A tryptophan sits just ahead of the cysteine pair with which thioredoxin reduces disulfides in other proteins, and its broad ring is the landmark of this site. Our target is thioredoxin from Aspergillus, and our binder is a nanobody. Every structure here is computed, and every effect on binding is a model's judgment of the interface rather than a measurement.

The target: MAYSLPLDITDRFLCVTSKSEFDTLIESSKVVIIFCTAEWCGPCKAMDPLFYEHAAEYKERSDSMKFVKVDTDDVPELAQELGIRSIPAFLVFENGEKVDSAANPAALKQLVDWAAGQLE

The starting nanobody: EVQLQASGGGLVQAGGSLRLSCAASGRTISSLASAWFRQAPGKEREFVTAIAAYRGRPSYTDSVKGRFTISRDNAKNTVYLEMNSLKPEDTAVYYCATYDFGYDPSSGSFTIKTYWGQGTQVTVSS

Folding the sequences together gives this model.
């Protein structure tokens, strides 16, 4: 599996910096996939390439399917509200509601495949 | 385990200032993210401000930006909230929280544990 950086899809890699920014995003997008991480988290950084690869695969649907990161050290109140008990963690929101989560590569793939199916 | 003691609340007139303190014991706060929340009568607890463990980057809810400042003094193991230009809508019980990230080798992940202090009352009269 080859890694790439989708330089033309910057809004799919936005790092959420506040709860209000997050709320706006999930209310305005059909599907949002959230990667909960932290800058110092080695296991989280190991997942970066896979997350970016999934985002790049769906770049043509970026108007309805967003990939974003939440730094749980920078926005701990959002992590708390979302019920994040460990990182790395992945969440999917559909129409503003949390509908699933994942914590490993296989589960992330299933979560992304499901989310893409909701766009039809 | 972290124990938090919030203090510094009181009664102040609109336009006034207060500084809240959140003293921690049991652990140093230099490795912990910290936050202030508030709860007004009849409302849910809401986020006010946070300061990251790494690099100490602060963040604020929109209604307090420019008026409130969070800071951390690692030598005193204390987080502060400087509140200026206070308004009646700032009246609330203020709570501090810290977030402890612990590595779990069995899962290869970091767990997040939240600790809460007791509240300190801030009342802003018109």

Numbering runs sequentially along each chain, with no antibody scheme. The nanobody's CDR2 loop lies against the target's tryptophan, W40, and the acidic E39, D73 and D74. CDR3 reaches from W40 to the target's R85 and I87. Each candidate edits the baseline, the best design so far.

## Asparagine at 54

In CDR2, Y54 rests on the target's E39 and W40, and its backbone hydrogen-bonds to D73. What happens with Y54->N?

The candidate scores far below the baseline, and the model cannot place it with confidence. Asparagine probably offers too little surface to cover W40 as a ring does.

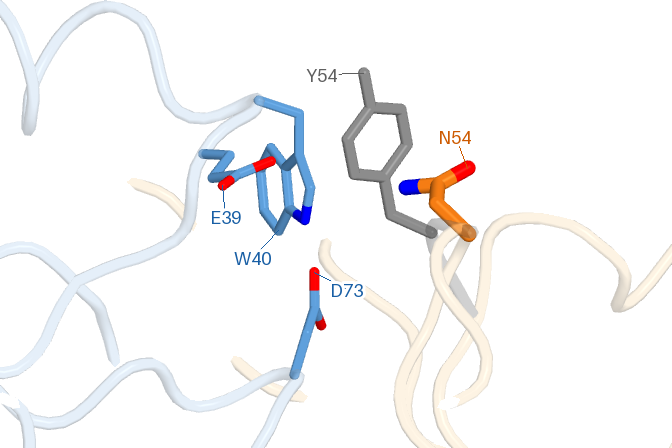
Y54->N beside target E39, W40 and D73, with the old side chain gray, the new one orange and the target's residues blue. In every panel, a dashed line is a polar contact in that particular model; the description keeps to bonds found in a majority of the models.

## Lysine at 52

A52, also in CDR2, sits against the target's D73. How does A52->K fare beside that acid?

It underperforms badly in silico, leaving no reliable pose. The charges look complementary, but a space that suits alanine may be too tight for lysine.

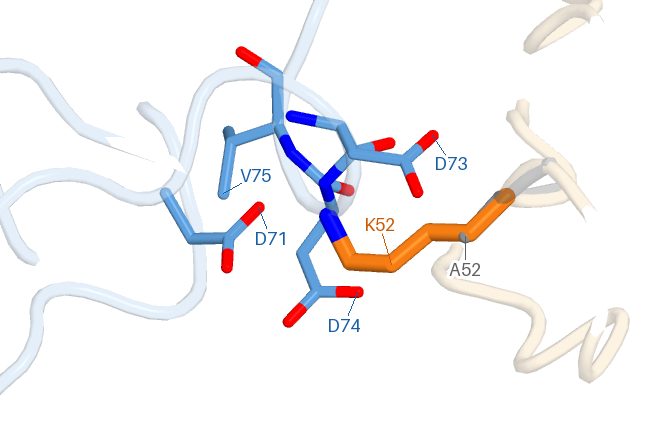
A52->K, overlaid on the earlier design's pose, near target D71, D73 and D74.

## Positions 59 and 110

CDR2's S59 only grazes the target's D74. CDR3's F110 lies against target W40, C41, P43 and I87, pairing backbones with I87. What do S59->M and F110->W do together?

Predicted binding is much weaker, and the pose is uncertain. Tryptophan may overfill the space that F110 occupies, though we cannot separate its effect from the methionine's.

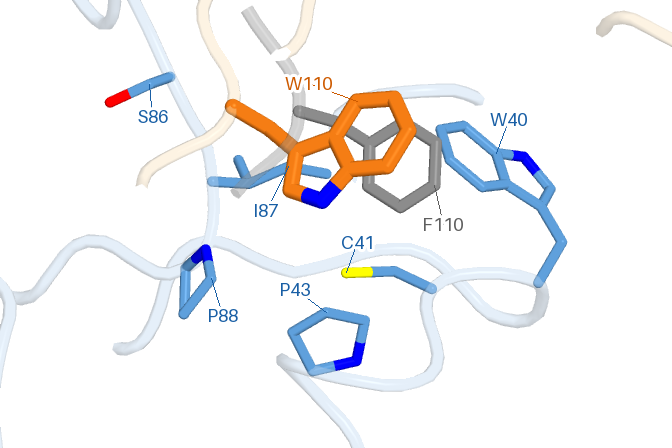
F110->W, overlaid on the earlier design's pose, among target W40, C41, P43 and I87.

## Positions 103 and 112

Within CDR3, Y103 brushes the target's P43, while I112 contacts T72 and R85 and hydrogen-bonds to R85 backbone to backbone. Where do Y103->R and I112->M leave us?

They leave us far below the baseline, without a trustworthy pose. Losing isoleucine's branched shape could loosen the backbone pairing, but either edit might be responsible.

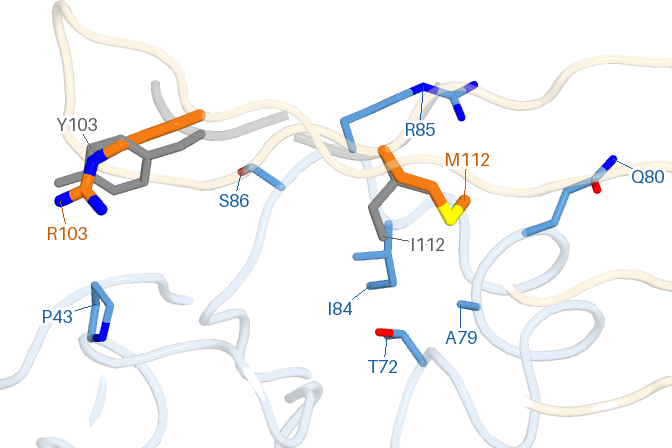
I112->M and Y103->R, with target P43, T72 and R85.

## Positions 57 and 108

R57 in CDR2 forms a salt bridge with the target's D74, and G108 in CDR3 hardly reaches P43. What follows from R57->Q with G108->W?

This pair is predicted to bind far more weakly, and no convincing arrangement emerges. One edit removes a charge and the other adds a large ring, so the cause stays open.

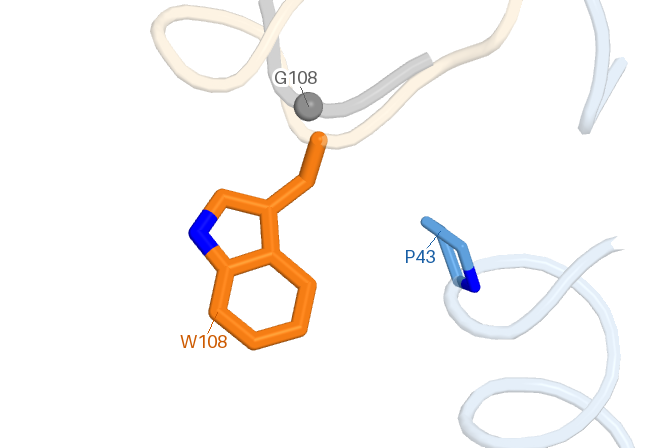
G108->W beside target P43.

## Positions 52 and 108

A52 touches the target's D73, and G108 lies at the edge of P43. What if A52->K comes with G108->Y?

The candidate scores far lower and has no dependable pose. Lysine at 52 does the same by itself, so we learn little about the tyrosine.

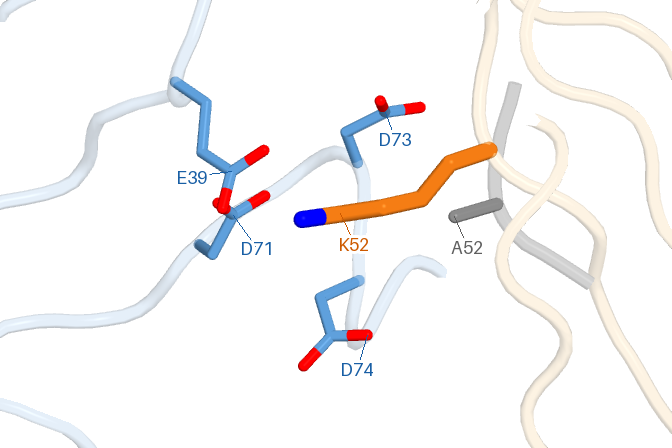
A52->K near target E39, D71, D73 and D74.

## Arginine at 109

S109 in CDR3 makes only glancing contact with the target's S86, I87 and P88. How does the model receive S109->R?

It outperforms the baseline in silico and takes its place. R109 leans on P88 and hydrogen-bonds to the target's S86 and to the backbone of its P88 and A103. Arginine's length and hydrogen-bond donors likely reach partners that serine cannot.

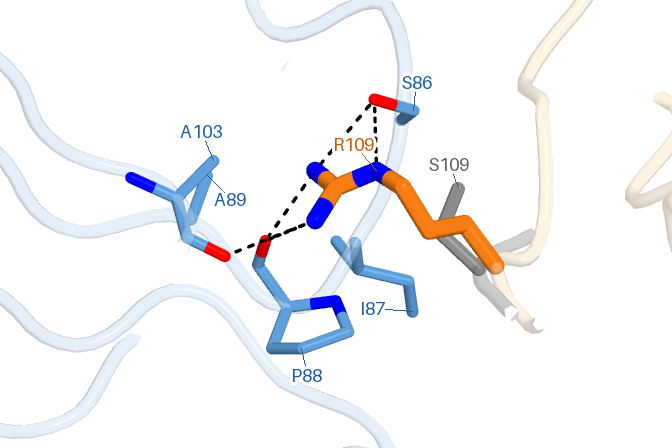
S109->R with target S86, I87, P88 and A103.

## Tyrosine at 101

CDR3's F101 nestles against the target's W40, T72 and D73. What difference does the single hydroxyl of F101->Y make?

The candidate falls far below the baseline, and its placement is unclear. A polar group may be hard to accommodate where the ring meets the target.

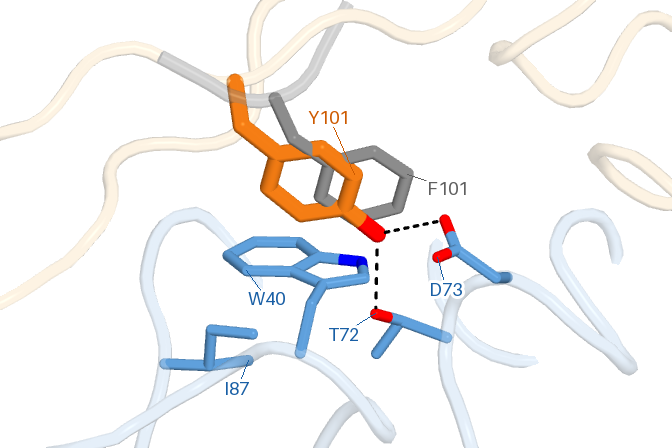
F101->Y among target W40, T72, D73 and I87.

## Serine at 52, asparagine at 108

A52 still rests on the target's D73, and G108 still skims P43. What comes of A52->S with G108->N?

Together they score far above the baseline, and both are carried forward. S52 keeps the contact with D73, and N108 now settles against P43. Modest polar side chains may fill these spaces without crowding them, but neither edit can claim the gain alone.

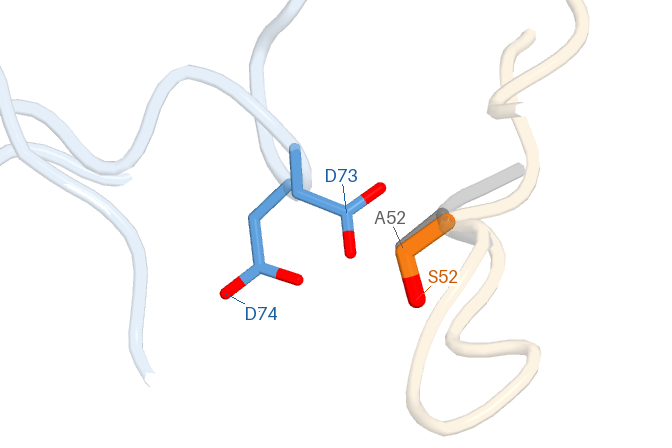
A52->S beside target D73 and D74.

## Positions 54 and 101

The binder's Y54 and F101 both touch the target's W40 and D73. What is the effect of Y54->E with F101->W?

The model expects much weaker binding. E54 leaves E39 and W40, loses the backbone hydrogen bond and scarcely meets D73. W101 keeps W40 and T72 but trades D73 for R85, S86 and I87. Elsewhere, the binder's Y99, R109 and I112 lose their packing against Q80, P88 and T72, respectively. An acid among acids and an oversized ring are both plausible causes.

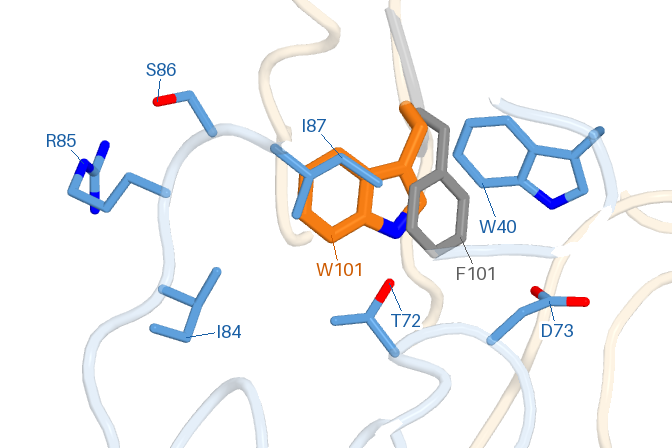
F101->W with target W40, T72, D73 and R85 through I87.

## Lysine at 53

A53 in CDR2 meets the target through a backbone hydrogen bond to D73. What does A53->K bring?

It is predicted to bind more tightly and joins the baseline. K53 keeps that bond and lays its side chain against W40 and D73. No salt bridge appears, so the gain probably comes from added packing, perhaps helped by positive charge near an acidic patch.

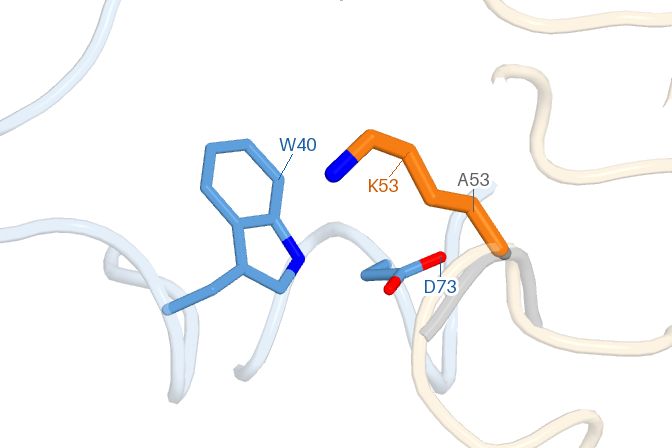
A53->K with target W40 and D73.

## Phenylalanine at 54

Y54 covers the target's E39 and W40 while its backbone holds D73. What happens when Y54->F removes the hydroxyl?

The candidate scores about level with the baseline, which keeps Y54. F54 makes the same contacts. Set beside asparagine's result, this suggests that the ring matters and the hydroxyl is dispensable.

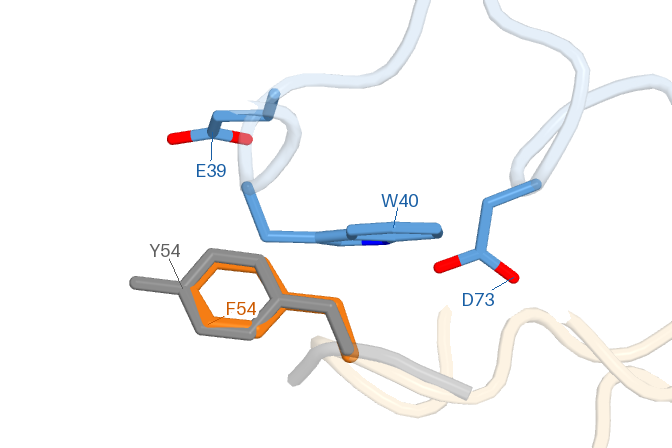
Y54->F with target E39, W40 and D73.

## Position 101 in a changed setting

F101 still contacts the target's W40, T72 and D73, but the baseline now carries S52, K53 and N108. How does F101->Y fare here?

It underperforms in silico, though less severely than before. Y101 sits against W40, T72 and I87 and hydrogen-bonds to T72 and to the backbone of T72 and D73, while the binder's I112 loses touch with T72. The new bonds apparently do not repay the cost of burying a hydroxyl and disturbing the packing.

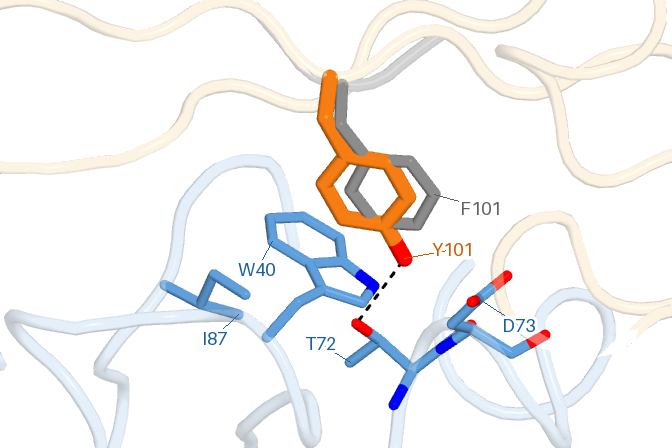
F101->Y surrounded by target W40, T72, D73 and I87.

## Tyrosine at 109

R109 lies on the target's P88 and hydrogen-bonds to its S86, P88 and A103. What does R109->Y make of this spot?

Predicted binding weakens. Y109 stays against P88 but makes none of those hydrogen bonds, which suggests that they account for much of arginine's advantage.

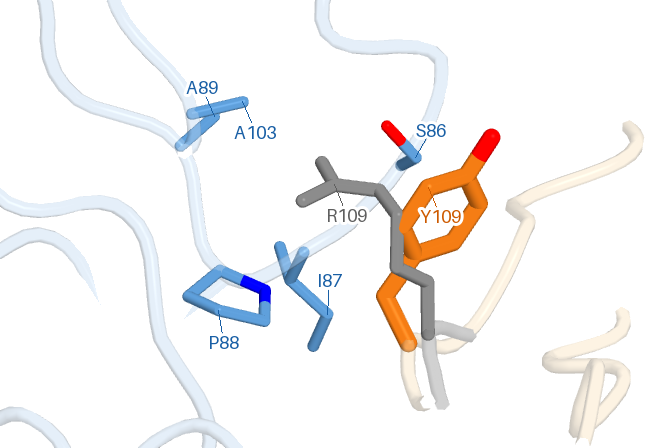
R109->Y with target S86, P88 and A103.

## Histidine at 99

Y99 in CDR3 presses on the target's helical P76 and Q80 and hydrogen-bonds to Q80. Which way does Y99->H move the design?

It scores below the baseline. H99 touches P76, A79 and Q80 but lacks the hydrogen bond. Elsewhere the binder gains contacts: A33 meets D73, W116 meets Q80, and T114 hydrogen-bonds to Q80. Tyrosine's longer reach may matter, but the contacts alone do not explain the drop.

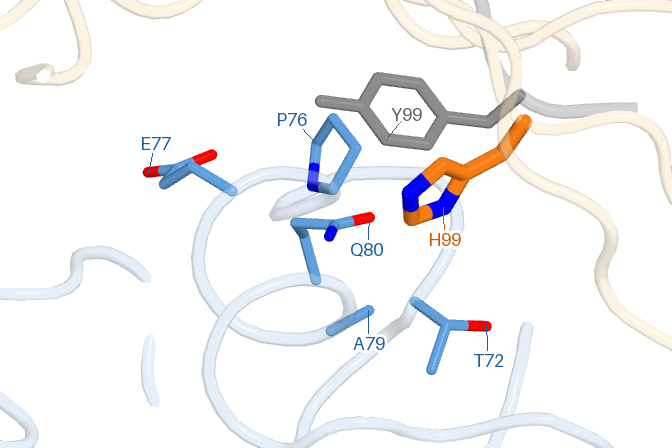
Y99->H with target P76, A79 and Q80.

## Lysine at 57

In the current baseline, R57 forms salt bridges with both E39 and D74 of the target. What does R57->K change?

Predicted binding is essentially unchanged, and R57 stays. K57 pairs only with D74, so the bridge to E39 seems to add little.

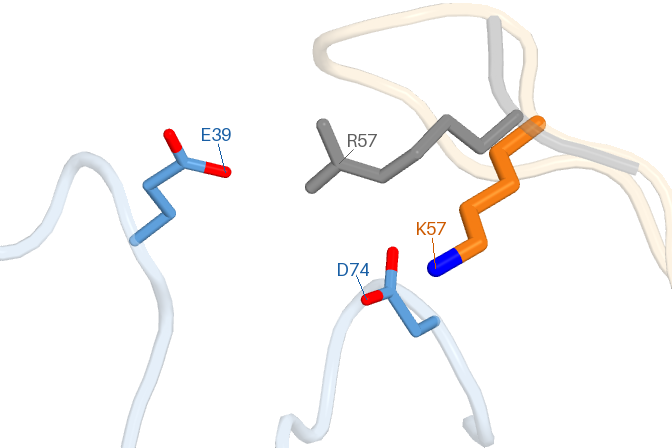
R57->K with target E39 and D74.

## Lysine at 55

R55 in CDR2 makes a salt bridge with the target's E39. How does R55->K compare?

The two score about the same, and the baseline retains R55. K55 preserves the bridge, so either positive side chain appears to serve.

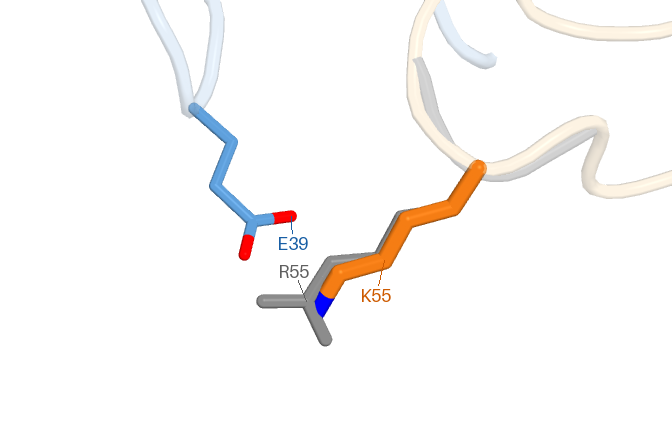
R55->K beside target E39.

## What the target wants

The best design carries A52->S, A53->K, G108->N and S109->R. It scores far above the starting nanobody, with a confidently predicted interface.

Its sequence: EVQLQASGGGLVQAGGSLRLSCAASGRTISSLASAWFRQAPGKEREFVTAISKYRGRPSYTDSVKGRFTISRDNAKNTVYLEMNSLKPEDTAVYYCATYDFGYDPSSNRFTIKTYWGQGTQVTVSS

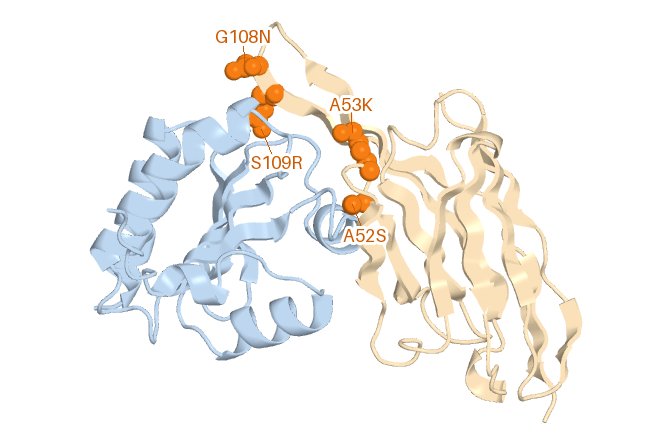
The whole final complex, with the target pale blue, the binder pale orange and the side chains that differ from the start as orange spheres.

Around the target's W40, the predictions favor aromatic rings: tyrosine or phenylalanine at binder position 54, and phenylalanine at 101. F110 and I112 pair backbones with the target's I87 and R85 and seem worth keeping, although each is edited only alongside another position.

Facing the target's acidic E39, D73 and D74, the predictions favor lysine at 53 and accept either arginine or lysine at 55 or 57. They favor arginine at 109 for its hydrogen bonds around the target's P88, and small polar residues at 52 and 108 as a pair. On the target's helix, they prefer tyrosine to histidine at 99, while the binder's untested A33, F37, A50 and F47 cover P76 and E77.

They argue against lysine at 52, losing the ring at 54 and adding a hydroxyl at 101. Large rings at 108 and tryptophan at 101 or 110 are also suspect, though these appear only in paired edits.